# Side-chain changes in an antibody Fv against a DUF1573 domain-containing protein

A cysteine, set in a loop just after two serines, marked the site studied on the target, a DUF1573 domain-containing protein from Bacteroidota. All structures and binding outcomes came from computation, and none was checked by measurement.

Target sequence: MKKILFFLLAVTFGFVAQAQNKAEIKFVTEEIDYGTIKQGADGLRVFEFKNTGKAPLVISGAASSCGCTVPSYPKDPIAPGATGKIEVKYDTQRVGAIAKTILVTSNATDTPSIALRIKGKVEANN

Starting Fv: VH: QVQLVQSGAEVKKPGASVKVSCKASGYTFTDYNIHWVRQAPGQGLEWVGWIKPKDGKTFYAQKFRGRVTMTRDTSISTAYMELSRLRSDDTAVYYCARALRPNWYGTVDYWGRGTLVTVSS VL: QAVLTQPPSVSGAPGQRVTISCTGSSSDIPDDSDMHWYQQLPGTAPKLLIYGNNKRPSGVPDRFSGSKSGTSASLAITGLQAEDEADYYCQSWNDNVNDMVFGGGTQLTVL

Structure prediction before any mutation:
């Protein structure tokens, strides 16, 4: 009786220890090049990702260094295997180089913080 | 109405650690990053790092990585900065400051009054 | 670390215009980086004076203005007053290394 109970507890303990679910995030690309665009061109770009983990992915923030680059992110949890988008709008009235970082934070275990990059150049209108 | 109230002055010996607090009021604490900036006597401003109170994520200036730890307690709207293995050149006023915008980590607008940390043998 | 260079001091008489420069390398101030400015009165914490190159927070008089061209930024103060005697710091964020960078500061003396 006691030996069977100890055996069952050990097996149950082993299963509980192995049943660990983690959220993970994988982007299709972590950098977007606008190329050379004209002043006032469409500044919206999309970073697509997938929850490659086994737990719901919760994005806690998407931020940039200035108001020239406006990120947005899904507020609801992303189910395992599901996809999502980080939308980034650059102010294309700003003539010159594009070189900005968007910091995305989440409950992903391996990559709780990911730096997304945008690059390119805005040319002045004539 | 926005206020950042810091803990009092500290005197420490070389090799010790110090933990400075910054209690926020007048806004939603979890919406804005808290930066830490120090100023040695008669010197300029030096960034130490920031913490995101919503999830506790941190980013430290390279000079302080391995010696600084930033934490927060959202239940009392308080951010903390701990600096270890203190040296005499860590003597400075340590400021906390709130990010200008919720989604913006590039500058700050509201500052605490500062906490003088003196490191002397 | 990255460096933003300011003159150590500037001076002006009451009512005059003064400017304070802030210059970095292209790696310290990329074309799309914003410059911010702080005023620090003696014995006090810094106060945000200009953000996003040229924007004033609520409560900052319009005699303070900022501009940026390439790797150089400038703070201008018109109608100089005795109360403007302070230290002034420029600040940017370097997206290449994810670091907040301050200038060395400029001491403004009102003559």

Binder residues carry H: for the heavy chain or L: for the light chain, and target residues have no prefix. Numbering is sequential along each chain. Each mutant was built on and compared with the reference, the best design at that point.

## Glutamine for H:Lys52, tryptophan for H:Tyr105, isoleucine for L:Asp32

With glutamine in place of H:Lys52, tryptophan in place of H:Tyr105 and isoleucine in place of L:Asp32, predicted binding weakened relative to the starting design. H:Gln52 gained a hydrogen bond to Thr105, while H:Trp105 kept the tyrosine's packing but lost its bond to the Thr101 backbone. L:Asp32 had lain along Ala97 to Lys100, hydrogen-bonding to Arg94, Ala99 and Lys100, whereas isoleucine made no lasting contact. That loss was a plausible cause, although it was not isolated.

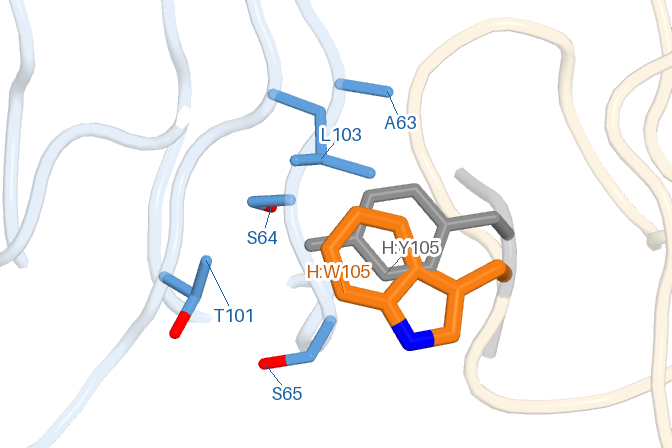
Tryptophan (orange) in place of H:Tyr105 (gray), with the target's Ser64, Thr101 and Leu103 in blue. Here and below, any dashes link polar atoms that lie close in one sampled model; a bond that most other predictions lack is treated as absent in the text.

## Tyrosine for H:Asn103

Introduced into the reference, tyrosine in place of H:Asn103 was a predicted setback for binding. This CDR-H3 position kept its backbone hydrogen bond with Ser64, and the ring reached Val70 and Pro71. However, backbone bonds from H:Gly106 to Ser65 and from L:Asp95 to Thr101 disappeared, which may have outweighed the added packing.

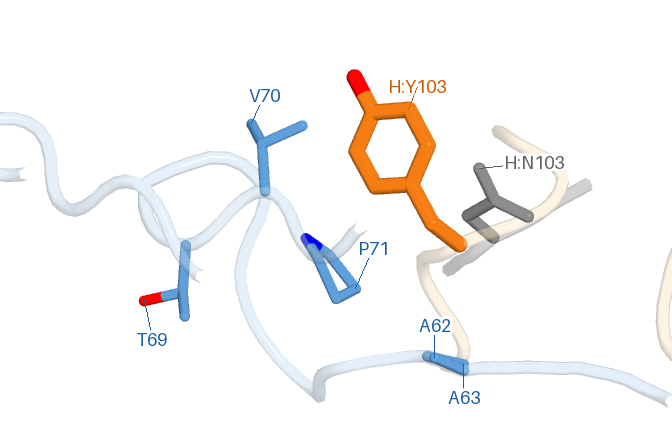
Tyrosine in place of H:Asn103, with Ala63, Val70 and Pro71.

## Serine for H:Tyr105

Per the model, serine in place of H:Tyr105 probably lowered affinity sharply. The CDR-H3 tyrosine had rested against Ala63, Ser64, Ser65 and Leu103. The mutant could not be placed reliably on the target, but serine was presumably too small to cover that surface.

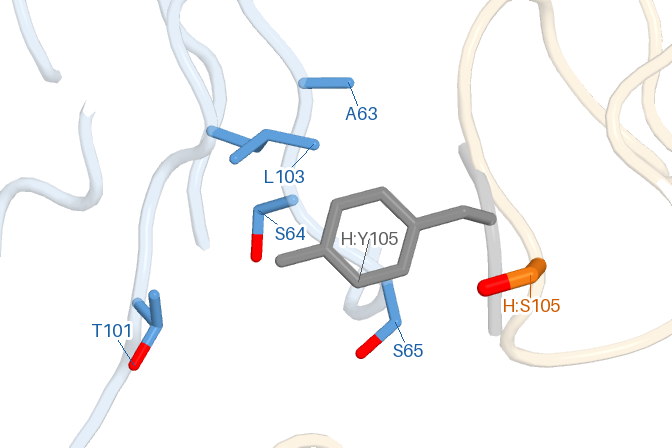
Serine in place of H:Tyr105, with Ala63, Ser65 and Leu103.

## Asparagine for H:Trp104, glutamine for H:Gly106, tyrosine for L:Asn98

The affinity of the mutant with asparagine in place of H:Trp104, glutamine in place of H:Gly106 and tyrosine in place of L:Asn98 was estimated to be far below that of the reference. Both heavy-chain residues had hydrogen-bonded to the Ser65 backbone, while L:Asn98 in CDR-L3 only grazed Thr101. No dependable complex emerged, so crowding at the former glycine remained a conjecture.

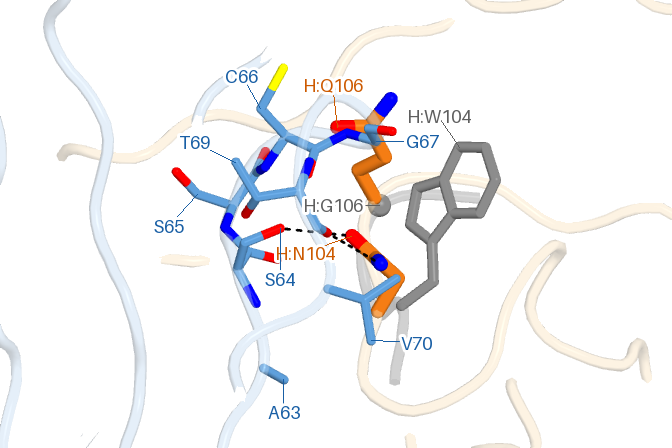
Asparagine in place of H:Trp104 and glutamine in place of H:Gly106, with Ser64, Ser65 and Cys66.

## Tyrosine for H:Asp55

Where tyrosine stood in place of H:Asp55, modelled affinity was roughly preserved, and the change was not kept. The CDR-H2 aspartate had hydrogen-bonded to Ser60 and Thr105, whereas tyrosine simply leaned on Ser60. Those bonds apparently contributed little, or the ring compensated for them.

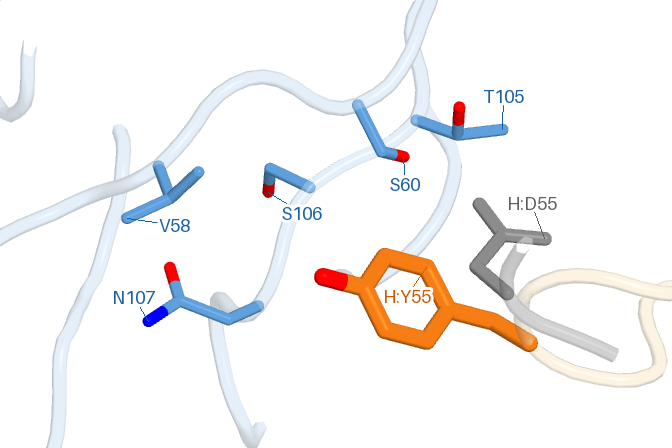
Tyrosine in place of H:Asp55, with Ser60 and Thr105.

## Tyrosines for H:Lys57 and L:Ser33, glutamine for L:Asp34

Tyrosines in place of H:Lys57 and L:Ser33, with glutamine in place of L:Asp34, gave a worse predicted binder. H:Tyr57 traded contact with Pro112 for Leu103 and Ser113, and L:Tyr33 stayed as marginal as the serine. L:Gln34 in CDR-L1 touched Cys66 but lacked the aspartate's salt bridge to Arg94. The missing charge pair may have mattered, although the changes were not separated.

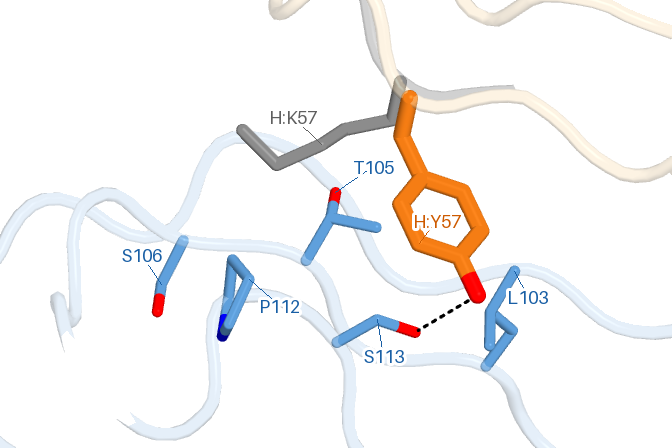
Tyrosine in place of H:Lys57, with Leu103, Pro112 and Ser113.

## Serine for H:Asp55, glutamines for L:Ser33 and L:Asp34

With serine in place of H:Asp55 and glutamines in place of L:Ser33 and L:Asp34, computed binding weakened greatly. The mutant's position was too uncertain to assign contacts. Removing both the L:Asp34 salt bridge to Arg94 and the carboxylate facing Ser60 and Thr105 may have loosened separate parts of the interface at once.

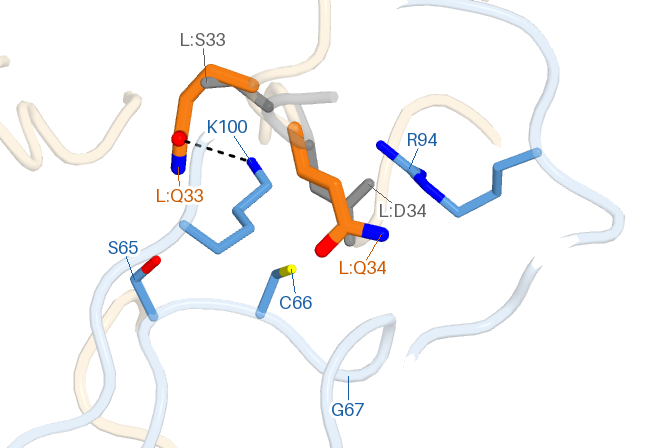
Glutamines in place of L:Ser33 and L:Asp34, with Cys66, Arg94 and Lys100.

## Glutamate for H:Trp104

Introduced into the still unchanged starting design, glutamate in place of H:Trp104 was a predicted improvement for binding, and this mutant became the reference. Tryptophan had covered Ser65 and Cys66 and hydrogen-bonded to the Ser65 backbone. Glutamate retained only the Cys66 contact, and L:Asn96 lost its bond to Arg117. The contacts did not explain the gain.

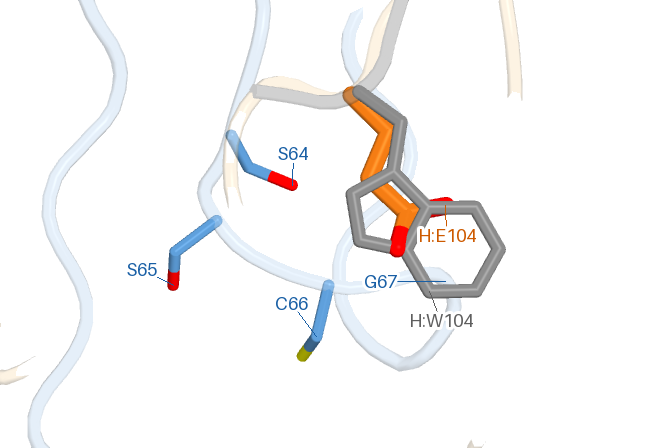
Glutamate in place of H:Trp104, with Ser65, Cys66 and Gly67.

## Aspartate for H:Asn103, glutamates for H:Tyr105 and L:Asp95

Per the model, aspartate in place of H:Asn103, with glutamates in place of H:Tyr105 and L:Asp95, probably lowered affinity severely. The original residues had engaged Ser64, Ser65, Lys100 and Leu103, among others, and no trustworthy arrangement was found for the mutant. Placing a charge beside nonpolar Ala63 and Leu103 was one possible penalty.

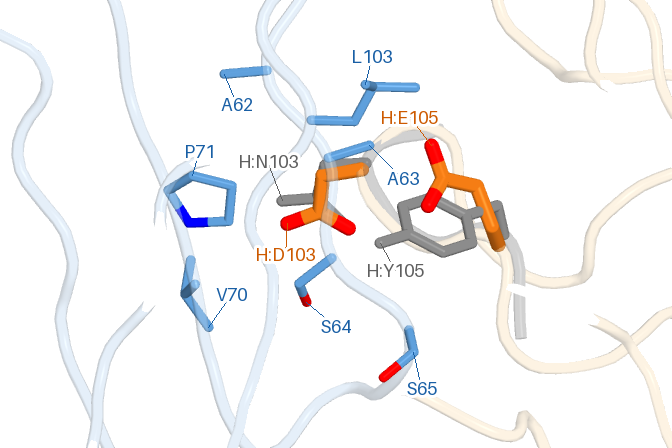
Glutamate in place of H:Tyr105 and aspartate in place of H:Asn103, laid onto the earlier design's pose, with Ala63, Ser64 and Leu103.

## Lysine for L:Asp95

The affinity of the mutant with lysine in place of L:Asp95 was estimated to be much lower than that of the reference. This CDR-L3 aspartate had formed a salt bridge with Lys100 and hydrogen bonds to Ser65 and Arg117. Lysine merely brushed Ala99, consistent with repulsion from the positively charged Lys100 and Arg117.

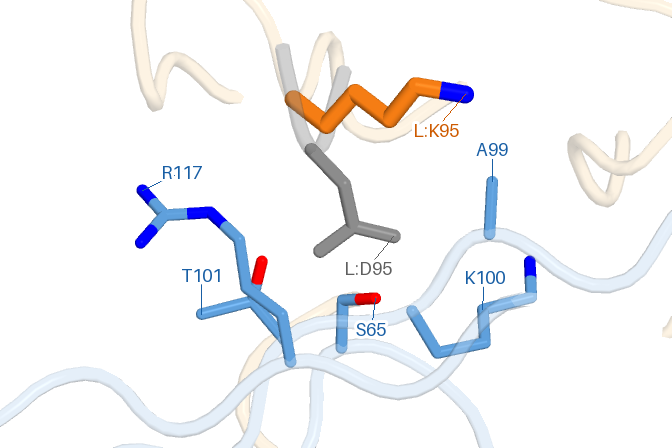
Lysine in place of L:Asp95, with Ala99, Lys100 and Arg117.

## Tyrosine for H:Glu104

Where tyrosine stood in place of H:Glu104, predicted affinity stayed about level, and glutamate was retained. The ring added packing against Ser65 to the Cys66 contact. Elsewhere, H:Lys52 gained a hydrogen bond to Ser60, while H:Tyr105 and H:Gly106 lost theirs to Thr101 and Ser65. The tie suggested that glutamate's advantage over tryptophan did not require a negative charge.

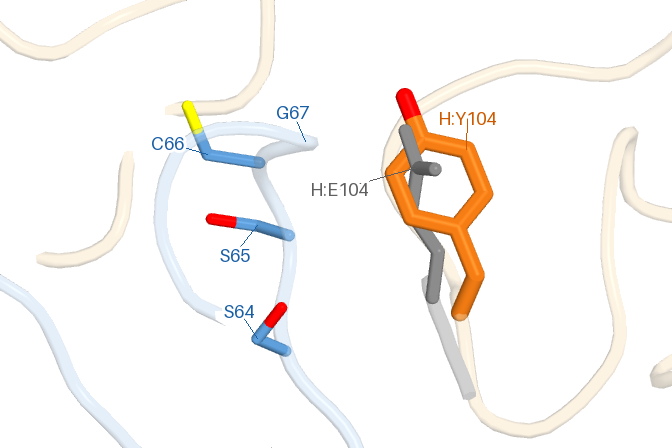
Tyrosine in place of H:Glu104, with Ser65 and Cys66.

## Glutamate for L:Asp95

Glutamate in place of L:Asp95 gave a better predicted binder, which became the reference. The longer acid kept the Lys100 salt bridge and the Ser65 hydrogen bond, though its backbone released Arg117. In CDR-L1, L:Asp31 reached Gly96, L:Asp32 exchanged Ala97 for Tyr90, and the L:Ser33 backbone bonded to Arg94. The extra methylene may have let the light chain settle differently while preserving the charge pair.

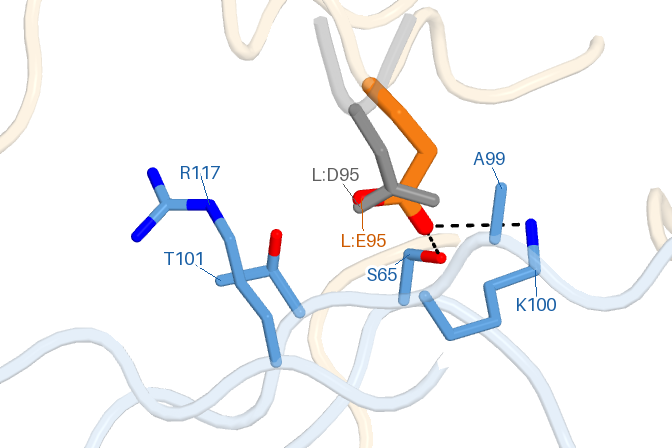
Glutamate in place of L:Asp95, with Ser65, Lys100 and Arg117.

## Methionine for H:Tyr105

Per the model, methionine in place of H:Tyr105 probably reduced affinity greatly. Methionine kept the Ser64 backbone bond and touched Leu103 but no longer reached Ala63. Contacts from H:Lys57 to Pro112 and from L:Asp31 to Gly96 and Ala97 were lost, while L:Glu95 gained bonds to Thr101. This mixed exchange did not account for so large a drop.

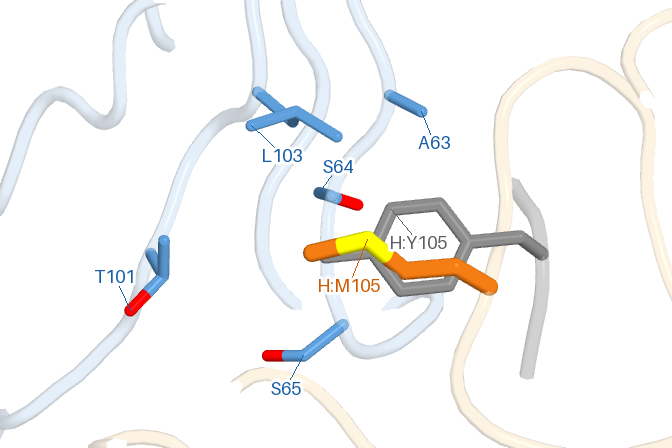
Methionine in place of H:Tyr105, with Ala63, Ser64 and Leu103.

## Glutamine for H:Lys52, methionine for H:Tyr105, leucine for L:Asn98

With glutamine in place of H:Lys52, methionine in place of H:Tyr105 and leucine in place of L:Asn98, predicted binding improved relative to the reference, and all three changes were kept. H:Gln52 hydrogen-bonded to Thr105, which lysine had only skimmed. L:Leu98 settled against Thr101, whereas asparagine had made no stable contact. Methionine covered Ala63, Ser64 and Ser65 as tyrosine had, and also reached Thr101 and Leu103, with H:Phe59 joining it on Leu103.

Because methionine alone had fared badly, its acceptance evidently depended on one or both companions. Leucine and methionine may have formed a shared nonpolar patch over Thr101, but neither companion was tested alone.

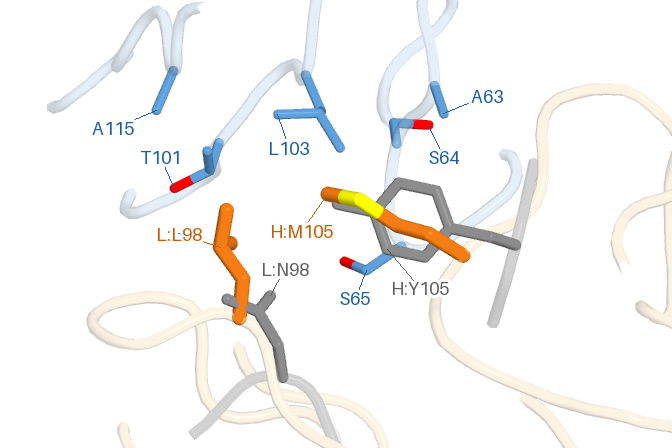
Methionine in place of H:Tyr105 and leucine in place of L:Asn98, with Ala63, Thr101 and Leu103.

## The resulting design and the target's preferences

This last mutant was the best overall and was predicted to bind far better than the starting design, with a confidently modelled interface. It carried H:Gln52, H:Glu104, H:Met105, L:Glu95 and L:Leu98.

Final Fv: VH: QVQLVQSGAEVKKPGASVKVSCKASGYTFTDYNIHWVRQAPGQGLEWVGWIQPKDGKTFYAQKFRGRVTMTRDTSISTAYMELSRLRSDDTAVYYCARALRPNEMGTVDYWGRGTLVTVSS VL: QAVLTQPPSVSGAPGQRVTISCTGSSSDIPDDSDMHWYQQLPGTAPKLLIYGNNKRPSGVPDRFSGSKSGTSASLAITGLQAEDEADYYCQSWNENVLDMVFGGGTQLTVL

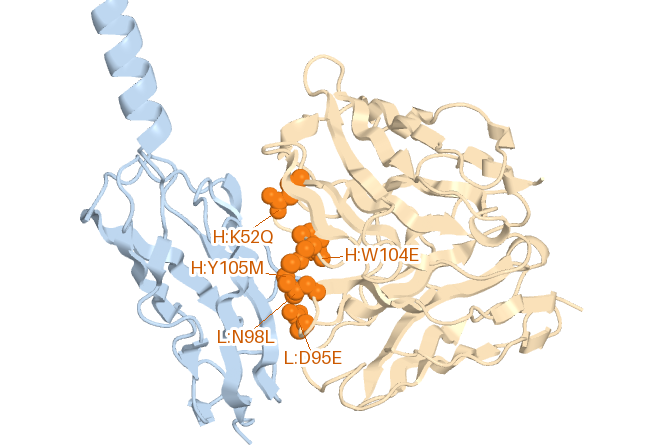
The whole final complex, with the target pale blue, the binder pale orange and the side chains that differ from the start as orange spheres.

The predictions favored acidic light-chain residues facing the target's basic patch: L:Asp32 and L:Asp34 at Arg94, and an acid at L:95, preferably glutamate, at Lys100. At the serine loop they favored backbone hydrogen bonds from H:103 and H:105 to Ser64, with L:Trp93 against Ser65. H:105 called for a large uncharged side chain, either tyrosine or, alongside H:Gln52 and L:Leu98, methionine. CDR-H2 completed the interface with aromatic residues on Leu103 and polar ones at Ser60 and Thr105. There was more latitude at H:55, which tolerated tyrosine, and at H:104, where glutamate surpassed tryptophan and tyrosine matched glutamate.

The predictions disfavored a positive charge at L:95, serine or unaccompanied methionine at H:105, and tyrosine at H:103. Less certainly, since they were tested only in combinations, removing L:Asp32 or L:Asp34, placing a charge at H:105 and enlarging H:Gly106 also appeared best avoided.